Interviewer: The target is a DUF3077 domain-containing protein, and the site is a helical stretch with nearby loops. The binder is an antibody Fv.

Target sequence: MLKIVPDPPYNLHSLEDTLLMAADYALCAEAVAQQAVLMQPRSPVSVLMMASMHELETLRKLLESALAQVQKPADSQPLH

Starting design: VH: QVQLQESGPGLVKPSQTLSLTCSFSGFSLSTPGDAVGWIRQPSGKGLEWLAIISSEDTTIYNPSLKSRLTISKDTSKNQVSLKITSVTAADTAVYFCARSDLFRIDYWGQGTLVTVSS VL: DIQMTQSTSSLSASVGDRVTITCRASQRIGKLLAWYQQKPGKAVKLLIYYISTLQSGVPSRFSGSGSGTDYTLTISSLQQEDFATYFCQQSLNYPWTFGQGTKLEIK

In silico complex, binder last:
């Protein structure tokens, strides 16, 4: 059985760094869920993995949108 | 102790089918998520991932070779086989079989050289 | 396909040196990166997976780091047995792909 050791705490200095790291974790979790579904497509657990994968995809897209907002020059977008 | 060993023909003529067998021990390819696959390395070049077959019979092929590849397993013999049809000199390489899981390729065989030559 | 690039094909160093080998992915691959060691006539050996997790039996002088698209393998004090070629590999998407390799030559 594969053992995955949790990462040590990160030293994060900015909101941009935090969003980049969060997007990386979401992307990795999404990819892992997808591979799990691929490898066991007929398992009833795969339905739960597909649901998690959809939640993770949405999370990743929200994080990427937030990152884009932080990275924009101040005069490039109208206010809400 | 996990071990994998490749066997193959050594020399194959162009246009023929290359057949390789991976015999393994120390695991039975029965745990969900486990897979056995093939990687090749032409002389002095990098590694090219070819195909895997999982414990649940999922097969995945490198799309650049997909029409020529067939991977199969015989779980009663702890063997995985690869066939490559219509070989050319470009298929000359050392062929490795290896065990993988979801993230890594953790055990590799020693490799077997296959030369495609007239 | 995700391309993995190791811009340095060959690197020379002396026993005891700290050595760093780099790898870049053509897109974000998160933490789904592994490093392998290949010696002539030997089976390929997994060193590190998930960017920084050492495989069992790998000496602690090996370490990995990186994020997003840029990754490094570090050997903190080079030993005679570390003469080999090192490959990075991504496992985010199929086909899994490898860097071209970095050959480490000991002076």
């Amino acid at each position: 059985m594969l053992k995955i050791v949790p990462d040590p705490p990160y030293n994060l200095h900015s909101l941009e760094d935090t969003l980049l790291m969060a997007a990386d974790y979401a992307l990795c979790a999404e990819a892992v869920a997808q591979q799990a579904v691929l490898m066991q497509p007929r398992s009833p657990v795969s339905v739960l993995m597909m649901a998690s994968m959809h939640e993770l995809e949405t999370l990743r897209k929200l994080l990427e949108s937030a990152l884009a907002q932080v990275q924009k020059p101040a005069d490039s977008q109208p206010l809400h | 102790q996990v071990q994998l060993q490749e066997s193959g023909p050594g020399l194959v003529k162009p246009s023929q089918t290359l057949s390789l067998t991976c015999s393994f021990s120390g695991f039975s390819l029965s745990t969900p998520g486990d897979a056995v696959g093939w990687i090749r390395q032409p002389s002095g070049k990098g590694l090219e991932w070819l195909a895997i077959i999982s414990s649940e019979d999922t097969t995945i092929y490198n799309p650049s070779l997909k029409s020529r590849l067939t991977i199969s397993k015989d779980t009663s013999k702890n063997q995985v086989s690869l066939k490559i049809t219509s070989v050319t000199a470009a298929d000359t390489a050392v062929y490795f079989c290896a065990r993988s899981d979801l993230f890594r390729i953790d055990y590799w065989g020693q490799g077997t050289l296959v030369t495609v030559s007239s | 396909d995700i391309q993995m690039t190791q811009s340095t094909s060959s690197l020379s160093a002396s026993v005891g040196d700290r050595v760093t080998i780099t790898c870049r992915a053509s897109q974000r691959i998160g933490k789904l990166l592994a490093w392998y060691q290949q010696k002539p006539g030997k089976a390929v050996k997994l060193l590190i997976y998930y960017i920084s997790t050492l495989q069992s039996g790998v000496p602690s002088r090996f370490s990995g780091s990186g994020s997003g698209t840029d990754y490094t393998l570090t050997i903190s004090s080079l030993q005679q047995e570390d003469f080999a070629t090192y490959f990075c590999q991504q496992s985010l998407n199929y086909p899994w792909t490898f860097g071209q390799g970095t050959k480490l030559e000991i002076k």

How should I read the results?

Designer: The structures are modelled, and every effect on binding is a prediction drawn from them, not a measurement. Numbering is sequential along each chain, and binder residues carry VH or VL. Each step is compared with the parent, the best design so far.

Interviewer: Is the VL S52->D variant a stronger binder than the parent?

Designer: No, it is predicted to be equivalent. Neither side chain makes steady target contact from this CDR-L2 position. The pose shifts, trading contacts elsewhere, and the parent stays.

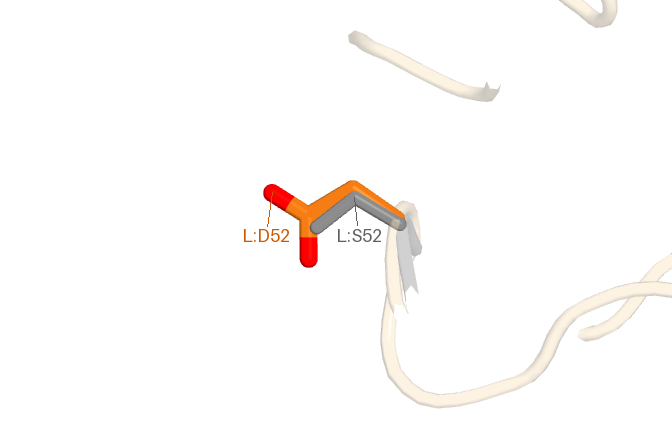
VL S52->D with the old binder laid onto the new pose, old side chain gray and new orange; target residues, blue in other close-ups, are too distant to draw. The close-ups each come from a single predicted structure, whose polar contacts are dashed; the description keeps to bonds found in a majority of the models.

Interviewer: Does VH E56->M with VL L92->G weaken or strengthen the grip?

Designer: It weakens the predicted grip. In the parent, VH E56 lies against target Q40, and VL L92 against target A31. Glycine removes a hydrophobic side chain and methionine replaces a charged one. Either could hurt, but there is no reliable pose to inspect.

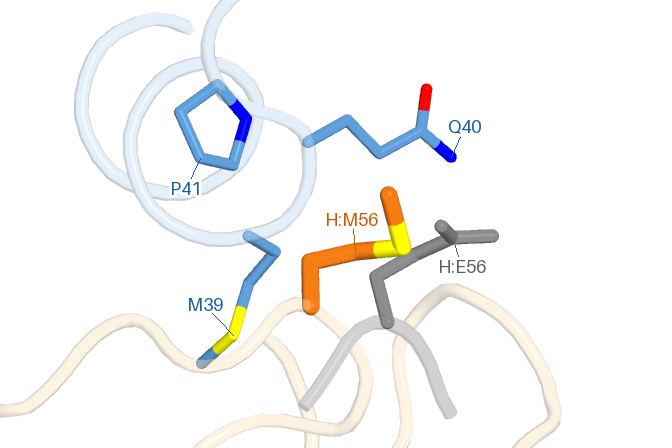
VH E56->M beside target M39, Q40 and P41.

Interviewer: Tighter or looser binding after VH L102->G with VH F103->M?

Designer: Tighter, as modelled, so this becomes the parent. In CDR-H3, VH 102 gives up target M39 and only grazes Q35, while VH M103 settles against target V32, where phenylalanine had no steady partner. VH S54 and VH E56 gain hydrogen bonds to the target backbone at M39 and R42, though VL S91 and VL L92 lose contacts. A slimmer loop may seat better, but neither mutation can take the credit alone.

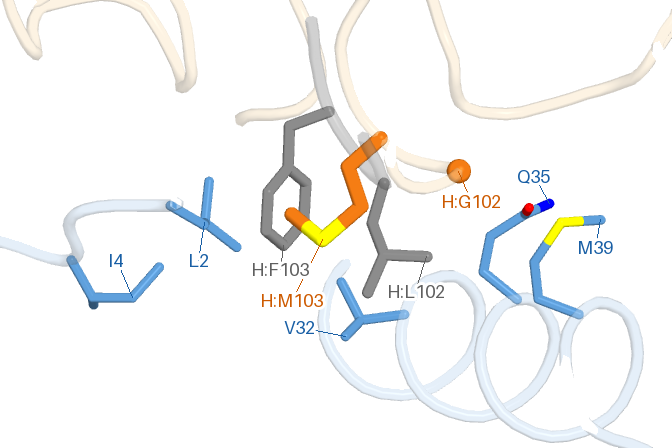
VH L102->G and VH F103->M with target V32, Q35 and M39.

Interviewer: Would VL Y49->V give me a better binder than I have now?

Designer: Yes, a better one by prediction, and it carries forward. This framework tyrosine touches target L2 and hydrogen-bonds to the backbone of target K3. Valine makes no lasting contact, and VL Y94 also loses its packing against target Q35. The contacts don't explain the gain.

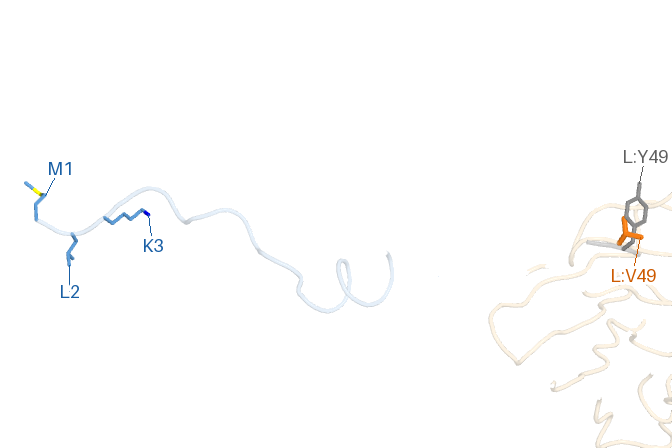
VL Y49->V near target M1, L2 and K3.

Interviewer: Does the VL G30->Y variant still hold on as well as before?

Designer: No, it is expected to hold on far less well. This CDR-L1 glycine just brushes target D24 and C28, and the variant has no dependable pose. A ring probably cannot fit so close to the helix.

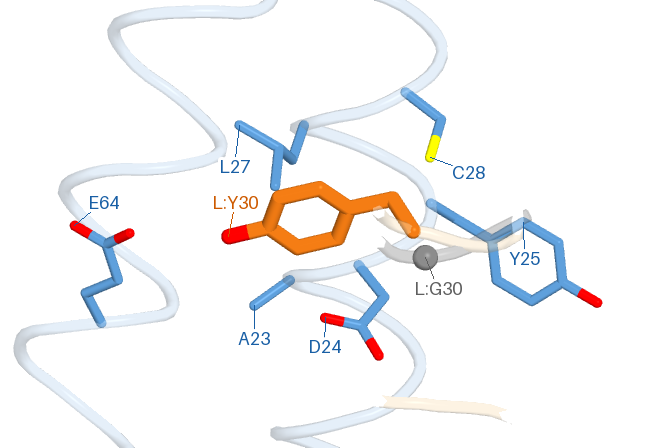
VL G30->Y laid onto the parent's pose, near target D24, L27 and C28.

Interviewer: Is VL Y94->N a stronger binder than the parent?

Designer: No, it is predicted to be much weaker. The CDR-L3 tyrosine hydrogen-bonds to target Q35, whereas asparagine has no steady contact, and VH T58 loses its packing against target M39. Asparagine can form hydrogen bonds, but is probably too short here.

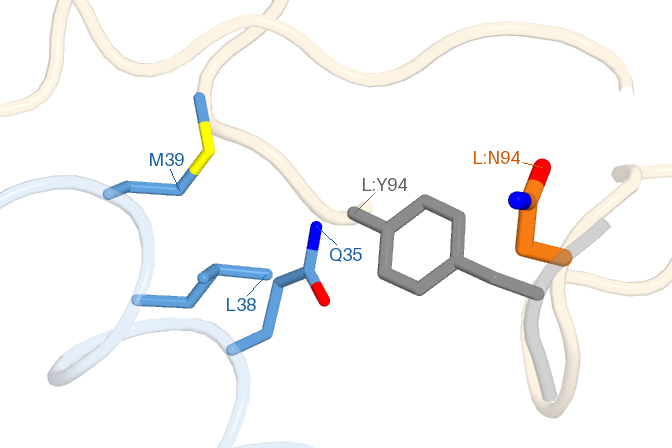
VL Y94->N with target Q35, L38 and M39.

Interviewer: What does VH G102->E with VL R28->Y do to the grip?

Designer: It greatly weakens the modelled grip, leaving no trustworthy pose. In the parent, the VH G102 backbone hydrogen-bonds to target Q35, while VL R28, in CDR-L1, rests on target L20 and forms a salt bridge with D24. Tyrosine lacks the charge for that bridge, and glutamate may crowd CDR-H3, but their effects can't be separated.

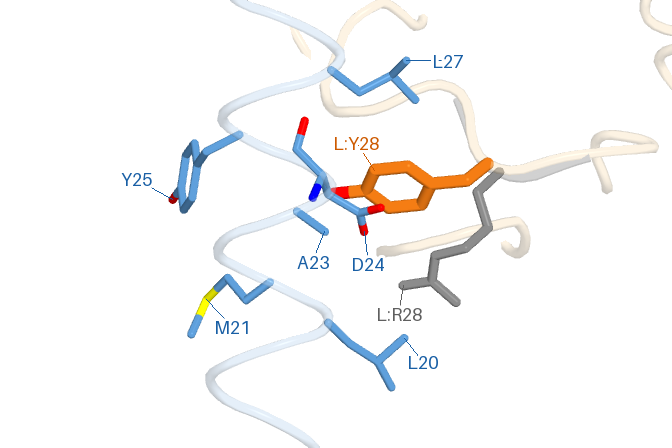
VL R28->Y laid onto the parent's pose, near target L20 and D24.

Interviewer: Tighter or looser after VL K31->Y with VL L32->F?

Designer: Neither, really, in the prediction, so the parent stays. In CDR-L1, lysine touches only target Y25, while tyrosine also reaches V5, P6 and C28. Phenylalanine keeps leucine's contact with target C28 and adds V32. However, VH E56 lets go of target R42, which may offset those gains.

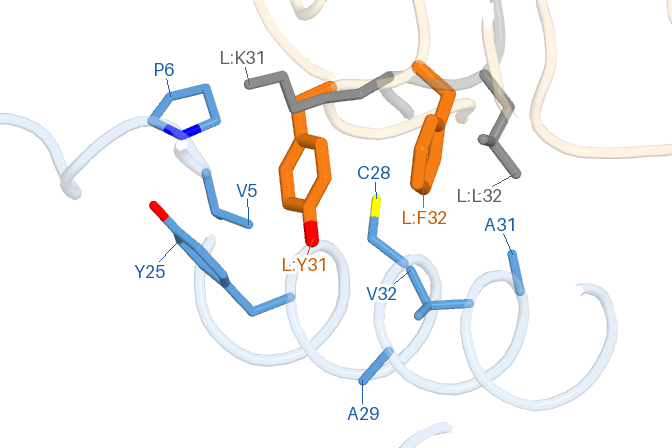
VL K31->Y and VL L32->F with target V5, P6, Y25, C28 and V32.

Interviewer: Would ordering VL G30->D give me a better binder?

Designer: No, a far worse one is predicted, with no convincing pose. Where glycine skims target D24 and C28, aspartate would add bulk and put like charges together. Since tyrosine also fares badly, lack of room is the likelier shared cause.

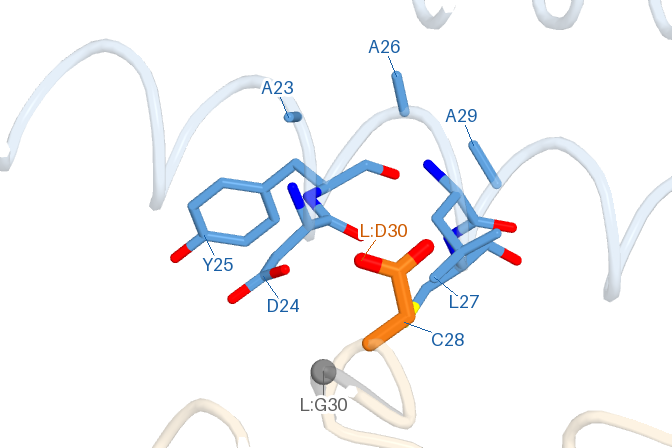
VL G30->D laid onto the parent's pose, near target D24 and C28.

Interviewer: With VH G33->S and VL G30->F, does it still hold on as well?

Designer: No, its computed hold is far poorer, and its pose uncertain. VH G33, in CDR-H1, lightly touches target Q40, and VL G30 sits by target D24 and C28. Crowding at VL 30 would fit the earlier steps, though the serine may contribute.

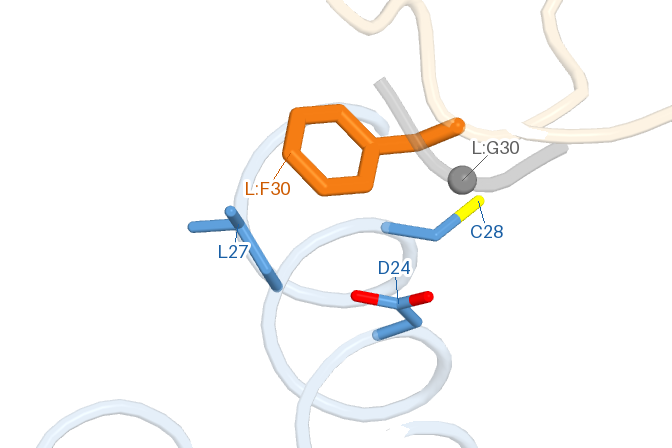
VL G30->F with target D24, L27 and C28.

Interviewer: Is VH P32->L with VL R28->E stronger than the parent?

Designer: No, far weaker by prediction, without a reliable pose. The CDR-H1 proline normally rests against target Q40, and the arginine pairs with target D24. Glutamate would plausibly repel that aspartate, but replacing the rigid proline could also matter.

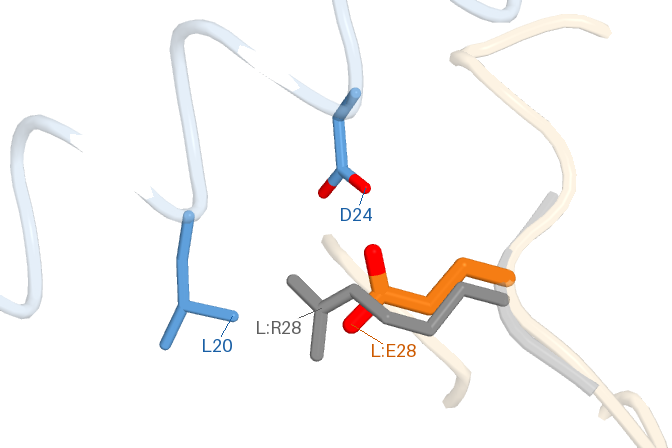
VL R28->E laid onto the parent's pose, near target L20 and D24.

Interviewer: Does VL K31->Y alone weaken or strengthen the grip?

Designer: It strengthens the predicted grip and joins the parent. Lysine meets only target Y25, whereas tyrosine covers V5, P6, Y25 and C28, a largely nonpolar patch that seems to suit a ring. VL L92 also gains contact with target C28. This suggests that VL L32->F cancels the benefit in the earlier pair.

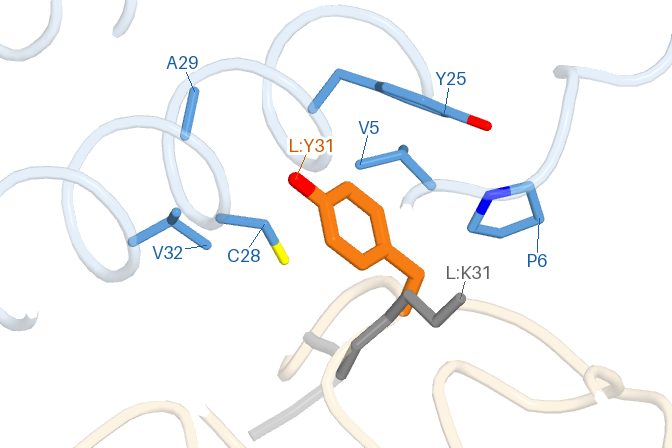
VL K31->Y among target V5, P6, Y25 and C28.

Interviewer: Tighter or looser after VH D57->W?

Designer: Neither, as modelled, and it isn't kept. The CDR-H2 aspartate hardly reaches target R42, and tryptophan finds no steady partner. Next door, VH E56 trades target P41 for M39.

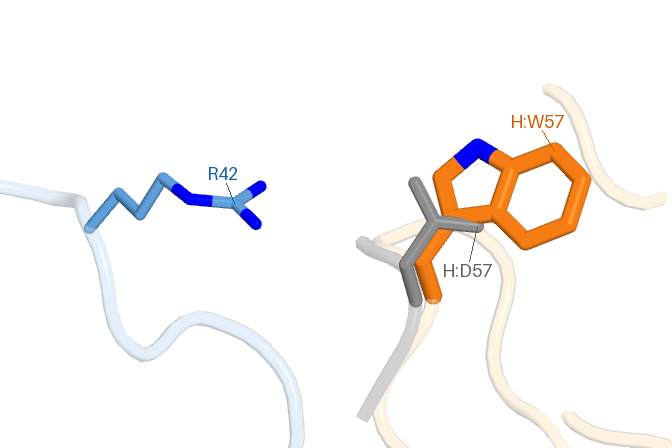
VH D57->W near target R42.

Interviewer: Would VL L92->Y with VL Y94->R give me a better binder?

Designer: No, the prediction is worse. VL 92 keeps target L27 and swaps C28 for A31. VL R94 only grazes target Q34, Q35 and L38, without tyrosine's hydrogen bond. New packing appears elsewhere in VL, but VH T58 loses target M39. The missing bond to target Q35 echoes the asparagine variant, though this step doesn't isolate it.

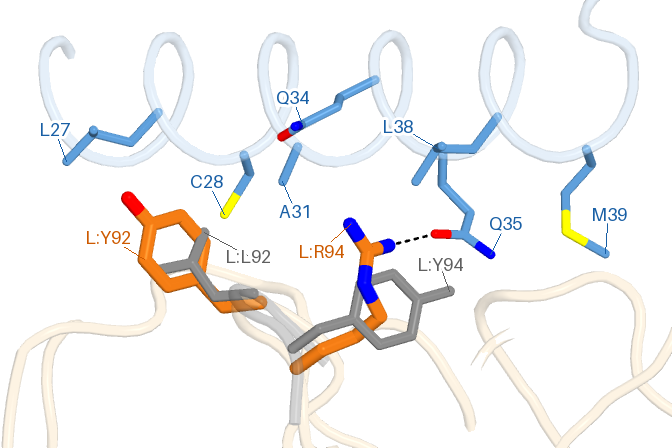
VL L92->Y and VL Y94->R with target L27, A31, Q35 and L38.

Interviewer: Does VL R28->D hold on as well as the parent?

Designer: No, it is expected to hold far less well, and no clear pose emerges. Arginine lies along target L20 and pairs with D24. A short, negative side chain probably can do neither.

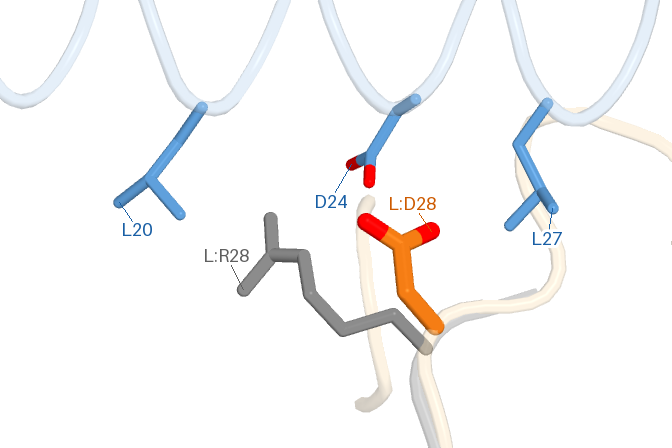
VL R28->D laid onto the parent's pose, near target L20, D24 and L27.

Interviewer: Which design comes out best overall?

Designer: The one carrying VH L102->G, VH F103->M, VL Y49->V and VL K31->Y. It is predicted to bind far better than the start, with moderate confidence in its interface.

Its sequence: VH: QVQLQESGPGLVKPSQTLSLTCSFSGFSLSTPGDAVGWIRQPSGKGLEWLAIISSEDTTIYNPSLKSRLTISKDTSKNQVSLKITSVTAADTAVYFCARSDGMRIDYWGQGTLVTVSS VL: DIQMTQSTSSLSASVGDRVTITCRASQRIGYLLAWYQQKPGKAVKLLIVYISTLQSGVPSRFSGSGSGTDYTLTISSLQQEDFATYFCQQSLNYPWTFGQGTKLEIK

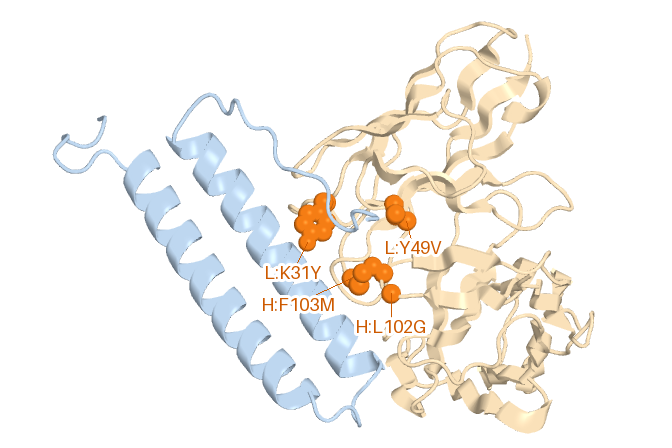
The final complex, target pale blue and binder pale orange, with side chains that differ from the start as orange spheres.

Interviewer: What does this target want from a binder?

Designer: In CDR-L1, the predictions favor arginine at VL 28 for target L20 and D24, glycine at VL 30, and tyrosine at VL 31 over the patch around target Y25. Target Q35 takes hydrogen bonds from VL Y94 and the VH G102 backbone, while VH S54, VH E56 and VH T58 cover target L38 through R42. The predictions also favor glycine and methionine together at VH 102 and 103 and, for unclear reasons, valine at VL 49.

They argue against negative charge at VL 28, added bulk at VL 30, replacing VL Y94, and pairing VL F32 with VL Y31. Extra contacts alone don't guarantee better predicted binding.